The target is a plasmid stabilization protein from Candidatus Pacearchaeota; the chain used here may be only one domain of it. Proteins with this annotation often belong to toxin–antitoxin systems. Its sequence is: MFQGKEVSVRLSEEADMVYQELNEIVGKEKLKGIDSSFHQTLLRSINRVRDLLKQNPFAGDQVSKRQIPPRYIQKFDVDNAWRIELADRWRLVYTITGNQIEIITFVMDIFDHRDYDKVFGYKH

The site combines greasy and charged surface. Strands supply V9, L11, I104 and F106, with T97, G98 and N99 close by. F2, F58 and W82 add aromatic surface. Acidic residues (D16, D61, D77, D79, E102) and basic ones (K5, R10, R50, K54) lie among them, so a binder needs both nonpolar contacts and well-matched charges.

The binder is a 65-residue miniprotein, and the starting design reads: DDDADLPPDERERRRRRRRRNERAQERLLAAMDSGKLSGRNRRLFERARSGEIARDLGDRSRRRQ

Predicted complex (target, then binder):
């Protein structure tokens, strides 16, 4: 609930595939008795960010409208984009939509800094 | 005061970013409350709400400990 609105966090197909793969890897690690790993740290950070965004959809950093990669505009019709850092230099990129009674935080991508730089532009 | 230890140019960048974030929040919330979201944003809402392009990250993720 944020300012009287119900908040949901929803994933694109691409983001959902990343999230499900992480859950599968962590599940296998836990069956083997592995309780600490890169994948477990990353998955916990995604879950923490989900809970944060449910409390405050605006917790990330806004990407300026001119810097929104055209692929998101063409694929999802977004007019705003936000990013928030995860563990190990991964990033979660999302957009915000809603009405008088609900907000949807739509996660477009979850990827590492190399994939982020390819999508948002090259480093010098 | 988490900005206190940053170089002056970095502190100014963070302040500008916070102000932009606050203004964007105010605009989006006002647009949601008045029914004046852009046509793009309204279409995205409908598609995301219906599940056409989205998966819920809700209760299923909590069962993964």

Two helices and the loops beside them made its interface. In helix 1, L28 and L29 met the target's F58, M32 covered a patch from K5 to I103, and D33 formed a salt bridge, a pairing of opposite charges, with K5. In helix 2, N41 hydrogen-bonded to D79 and T97, while R49 paired with E102. The loop after helix 2 ran beside V9 and L11. Every structure and every binding result described here was computed; none was measured in a laboratory.

Each trial changed the working design, the best version so far, and was compared with it.

The first trial made two substitutions in helix 2, R40->F and R49->Q. Predicted binding was reduced, so the working design stayed as it was. R40 had lain against the target's D77; F40 made only slight contact with D79. R49 had paired with E102 and rested on I104. Q49 kept a hydrogen bond to E102 and the backbone hydrogen bond to R10, but lost the charge pairing and the I104 contact. Losing positive charge beside acidic residues may explain the drop, though the two substitutions cannot be separated.

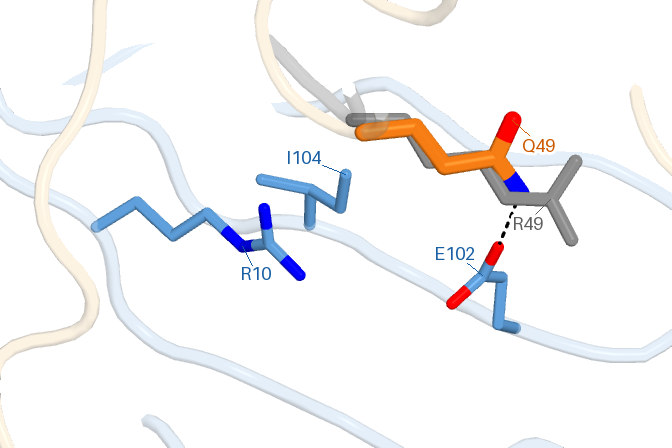
Close-up of R49->Q, with the old side chain gray, the new one orange and the target's R10, E102 and I104 blue. Dashes in these pictures mark polar contacts in a single prediction; the text follows the consensus of the predictions, so the two can differ.

The second trial combined R17->Q in helix 1 with L57->I in the loop after helix 2. The pair was predicted to be advantageous and was carried forward into the working design. Q17 kept R17's contact with the target's D61 and added a side-chain hydrogen bond to the backbone of Q62. Nearby, the binder's N21 gained a hydrogen bond to D61. I57 still touched V9, L11, Y19 and R50, although a backbone hydrogen bond to V9 was absent from this model. The added polar contacts around D61 may have helped, but L57->I could also have contributed.

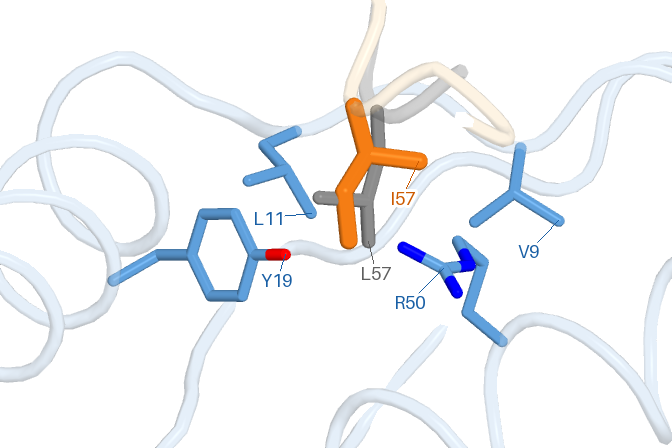
Close-up of L57->I beside the target's V9, L11, Y19 and R50.

The third trial introduced M32->D in helix 1 and A54->I in the loop. By the model, this version was much less likely to bind, and it was set aside. M32 had covered the target's K5, T97, G98, N99 and I103, while A54 had touched R10 and F106. The model placed the new version too uncertainly for its contacts to be read. Putting a charged side chain where a nonpolar one had touched I103 is a plausible cause, but A54->I may share the blame.

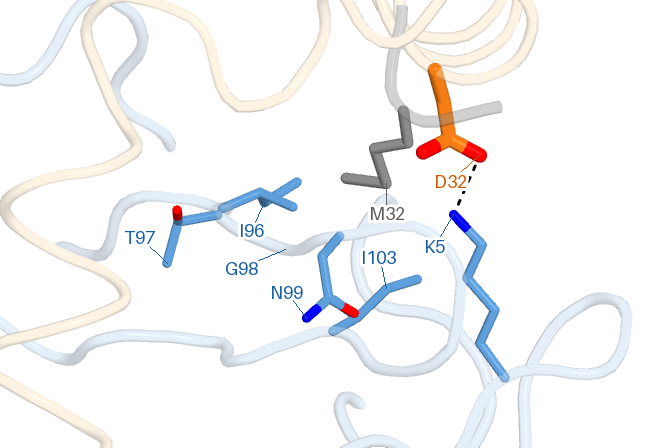
Close-up of M32->D near the target's K5, I96, T97, G98, N99 and I103.

The fourth trial changed two arginines of helix 2, R40->Q and R43->E. Predicted binding was essentially unchanged, and the substitutions were not adopted. Both arginines had formed salt bridges with the target's D77. Q40 stayed against D77, hydrogen-bonded to its backbone and also touched D79; E43 made no lasting contact. Q40's polar contacts may have made up for the lost charge pairings.

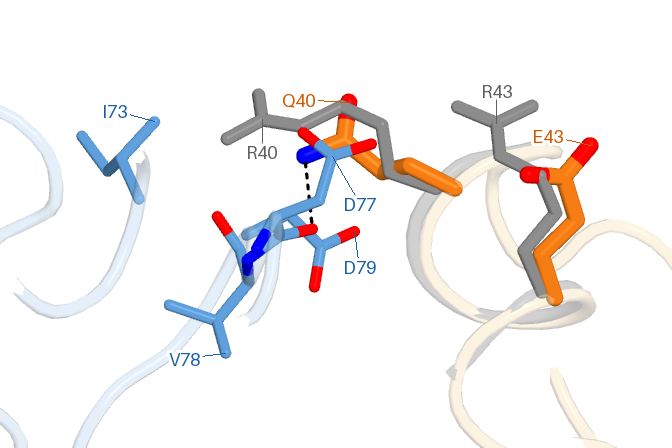
Close-up of R40->Q and R43->E near the target's I73, D77, V78 and D79.

The fifth trial paired R47->L in helix 2 with R55->P in the loop. The result was expected to be a weaker binder, and the working design was kept. R47 had only brushed the target's K75 and F76, and L47 made no steady contact. R55 had shared a backbone hydrogen bond with L11 and lain against D16; P55 kept only a faint contact with L11. Proline has less capacity for backbone hydrogen bonding, which may have contributed. The whole binder also shifted, however, and N41 lost its hydrogen bonds to D79 and the backbone of I96, so no single cause stands out.

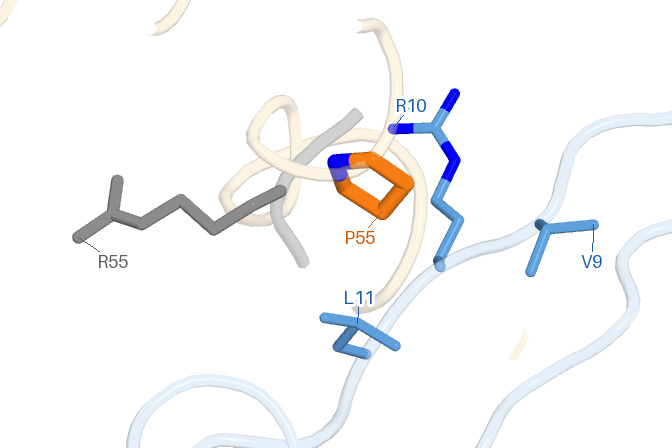
Close-up of R55->P, with the old binder laid onto the new pose, near the target's V9, R10 and L11.

The sixth trial tested L29->V in helix 1 with R43->K in helix 2. It ranked about level with the working design, which remained in place. L29 had touched the target's F2 and F58, whereas the smaller V29 touched only F58. K43 kept its positive charge but lost the salt bridge with D77. A nonpolar side chain still facing F58 may be why the loss of contacts cost so little.

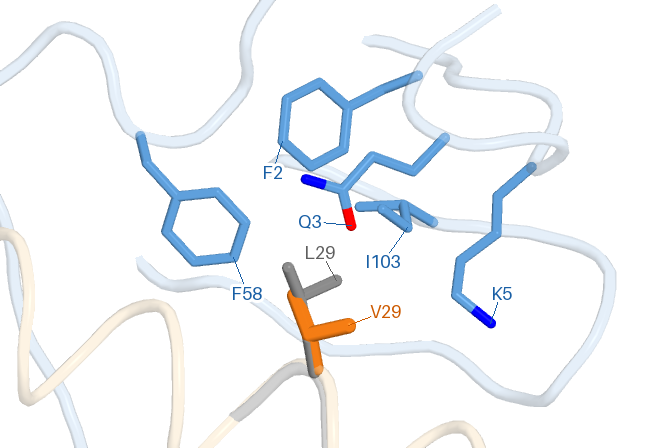
Close-up of L29->V near the target's F2, Q3, K5, F58 and I103.

The seventh trial made G58->D and R60->P, both in the tail beyond helix 2. Predicted binding improved, and both substitutions joined the working design. G58 had only grazed the target's R50; D58 formed a salt bridge with K54. Neither R60 nor P60 made a steady contact, and R43 lost its pairing with D77. The new pairing of opposite charges is a likely source of the gain, though an indirect effect of P60 cannot be excluded.

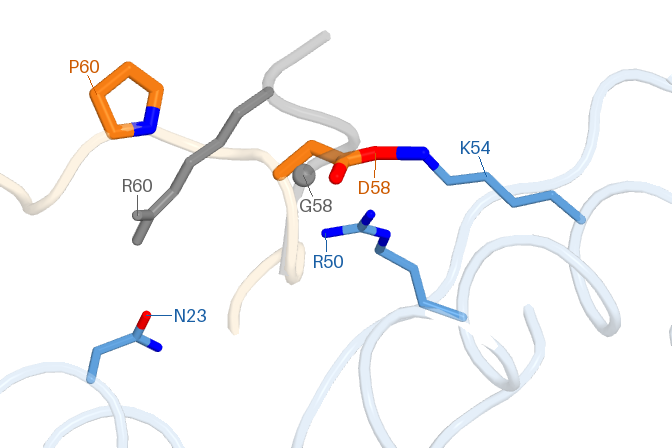
Close-up of G58->D and R60->P near the target's N23, R50 and K54.

The eighth trial placed N41->I and R47->Y in helix 2. This version ranked far lower and was not carried forward. N41's side chain had hydrogen-bonded to the target's D79 and T97 and to the backbone of I96. I41 touched D79 and T97, and the backbone hydrogen bond to T97 survived, but the side-chain hydrogen bonds were gone. Y47 made no lasting contact. Isoleucine cannot replace asparagine's polar bonding, which probably mattered, although R47->Y came with it.

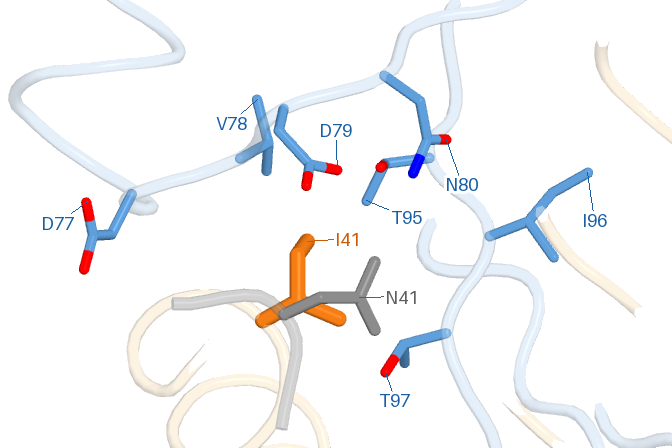
Close-up of N41->I near the target's D77, V78, D79, N80, T95, I96 and T97.

The ninth trial joined D33->A, at the end of helix 1, to D56->Q in the loop. Predicted binding fell, leaving the working design in place. D33 had formed a salt bridge with the target's K5; A33 merely grazed Q100. D56 and Q56 both made only light contact near V9 and R10, but neighboring I57 lost its backbone hydrogen bond with V9. Removing the charge opposite K5 is a reasonable explanation, not an isolated one.

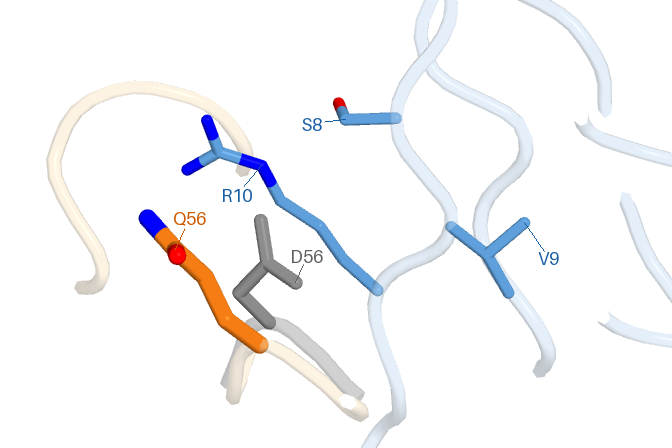
Close-up of D56->Q near the target's S8, V9 and R10.

The tenth trial combined R27->K in helix 1 with R55->I in the loop. The change was predicted to be tolerated, with no real gain, so it was not adopted. R27 had no steady contact, and K27 sat near the target's K65, a like charge. I55 preserved both of R55's contacts, the backbone hydrogen bond with L11 and the packing against D16. That preservation may explain the level result.

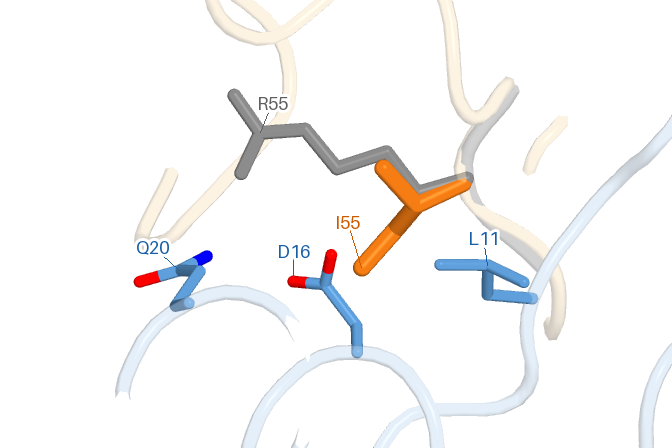
Close-up of R55->I, tried with R27->K, near the target's L11, D16 and Q20.

The eleventh trial tried R55->I again, this time with E22->Q in helix 1. Once more the ranking barely moved, and the working design stood. Neither E22 nor Q22 held a steady target contact, and I55 again kept its contacts with L11 and D16. Small gains appeared elsewhere, including L44 against the target's T97, without a predicted benefit. The positive charge at position 55 seems dispensable.

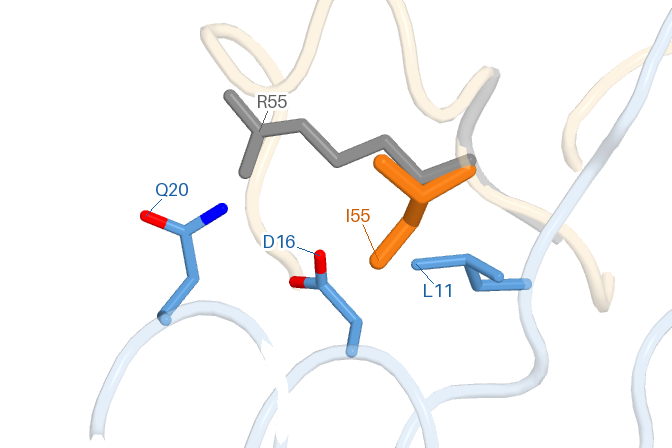
Close-up of R55->I, tried with E22->Q, near the target's L11, D16 and Q20.

The twelfth trial made R20->K in helix 1 and A54->W in the loop. The new version was less likely to bind, by the model, and was dropped. K20 brushed the target's Q62 just as R20 had. W54 reached R10, L11, S12, F76 and F106, far more than A54's contact with F106. Yet R49 lost its backbone hydrogen bond to R10 and its contact with I104, and I53 lost F106. The large side chain may have disturbed its neighbors, making its own contacts a poor bargain.

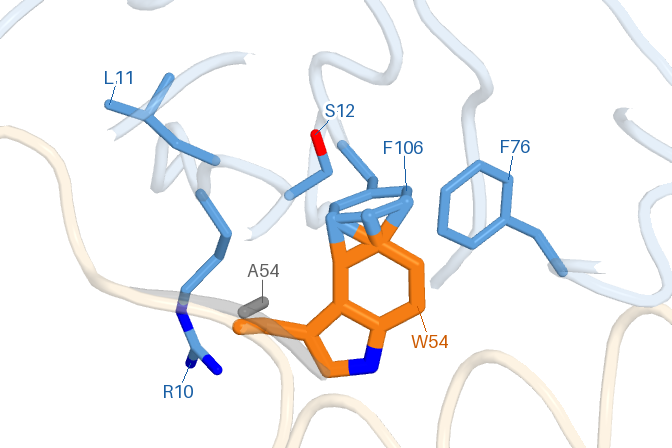
Close-up of A54->W near the target's R10, L11, S12, F76 and F106.

The thirteenth trial altered neighboring leucines in helix 1, L28->G and L29->F. Together they were predicted to be severely damaging, and the working design was retained. L28 had rested on the target's F58; G28 made no steady contact. F29 still met F2 and K5 and added Q3, but it lost F58. N21's contacts with D61 disappeared too. Glycine has no side chain to cover F58, a likely part of the loss, while the share due to F29 remains unknown.

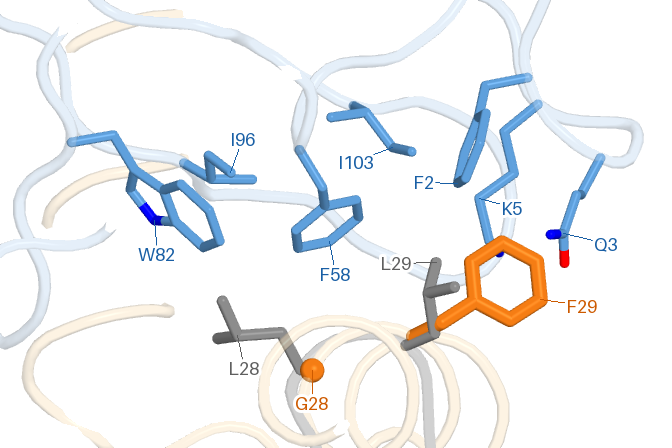
Close-up of L28->G and L29->F near the target's F2, Q3, K5, F58, W82, I96 and I103.

The fourteenth trial substituted N21->R and Q25->M in helix 1. It ranked lower than the working design and went no further. N21 had hydrogen-bonded to the target's D61 and to the backbone of G60 and Q62. R21 gained a salt bridge with D61 and bonded to the backbone of F58 and G60, but lost Q62. M25 kept F58 and added F2. Q17, meanwhile, lost its contacts with D61 and Q62. The longer, charged R21 may have upset that polar cluster, so a new salt bridge did not guarantee a gain.

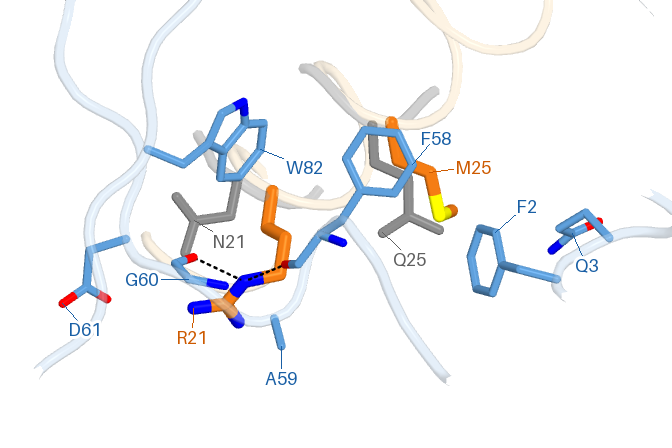
Close-up of N21->R and Q25->M near the target's F2, Q3, F58, A59, G60, D61 and W82.

The fifteenth trial combined M32->T in helix 1 with N41->Q in helix 2. Predicted binding was again reduced, and neither substitution was kept. T32 touched the target's G98 and N99 and gained a backbone hydrogen bond with Q100, but lost M32's contacts with K5, T97 and I103. Q41 kept only the hydrogen bond to D79. Threonine's smaller size and the loss of N41's bonding network both fit the decline.

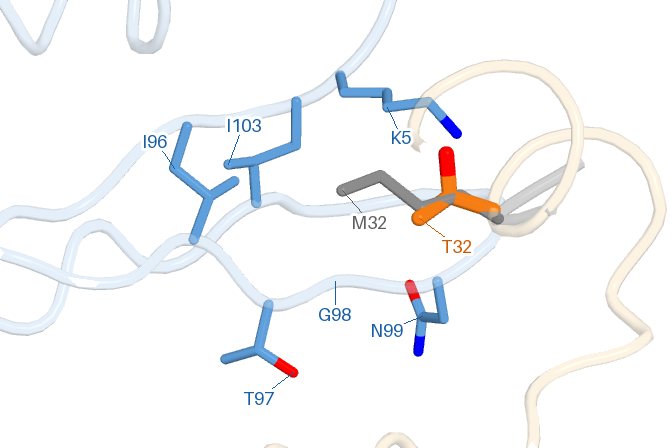
Close-up of M32->T near the target's K5, I96, T97, G98, N99 and I103.

The sixteenth trial tested Q25->R in helix 1 and A54->V in the loop. The pair was expected to bind less strongly, so the working design was left alone. R25 kept Q25's contact with the target's F58. V54 held F106 and added R10 and L11, while R40 lost its salt bridge with D77. These contacts do not clearly explain the decline.

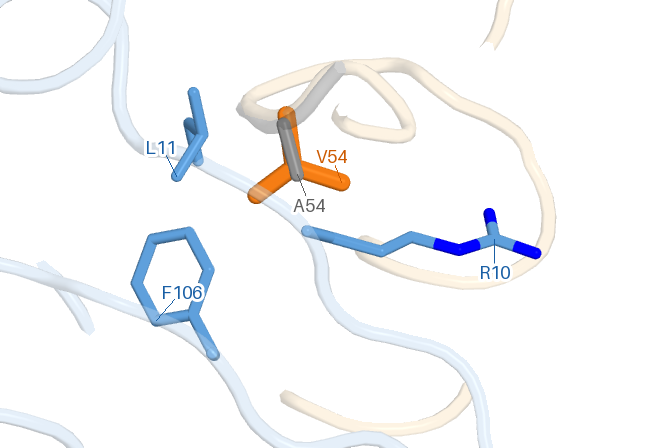
Close-up of A54->V near the target's R10, L11 and F106.

The overall best was therefore the version from the seventh trial, carrying R17->Q, L57->I, G58->D and R60->P. By the model, it ranks far higher than the starting design. Its sequence is: DDDADLPPDERERRRRQRRRNERAQERLLAAMDSGKLSGRNRRLFERARSGEIARDIDDPSRRRQ

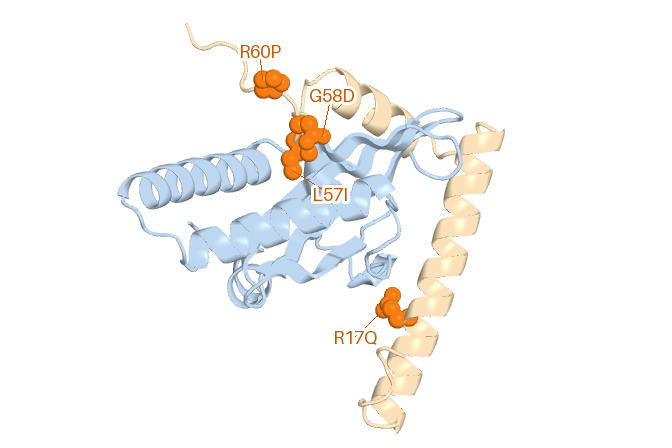
The whole final complex, with the target pale blue, the binder pale orange and the side chains that differ from the start shown as orange spheres.

The predictions favor a binder that covers the target's greasy patches while matching its polar groups closely. In helix 1, they favor nonpolar side chains at 28 and 29 facing F2 and F58. Valine was tolerated at 29, whereas glycine at 28 came with a large loss, shared with L29->F. Position 32 appears to want a long nonpolar side chain such as methionine; aspartate and threonine both accompanied losses. An acid at 33 suits K5, and Q17 with N21 suits the polar surface around D61 and Q62.

In helix 2, asparagine at 41 looks valuable for D79, T97 and the backbone of I96, since isoleucine and glutamine both came with declines. R49 suits E102. Position 40 seems to accept arginine or glutamine near D77, but phenylalanine came with a loss. The salt bridge from R43 to D77 looks expendable: it came and went without tracking the predicted outcome.

In the loop, a small residue at 54 is the safer choice, because isoleucine, valine and tryptophan each accompanied a decline. Position 55 accepts isoleucine, while proline is best avoided. Isoleucine at 57 suits the nonpolar surface of V9 and L11, and aspartate at 58 can pair with K54. Most of these lessons come from paired substitutions, so they are leanings rather than proofs. The broader caution is that extra contacts, even a new salt bridge, did not ensure better predicted binding when neighboring contacts were lost.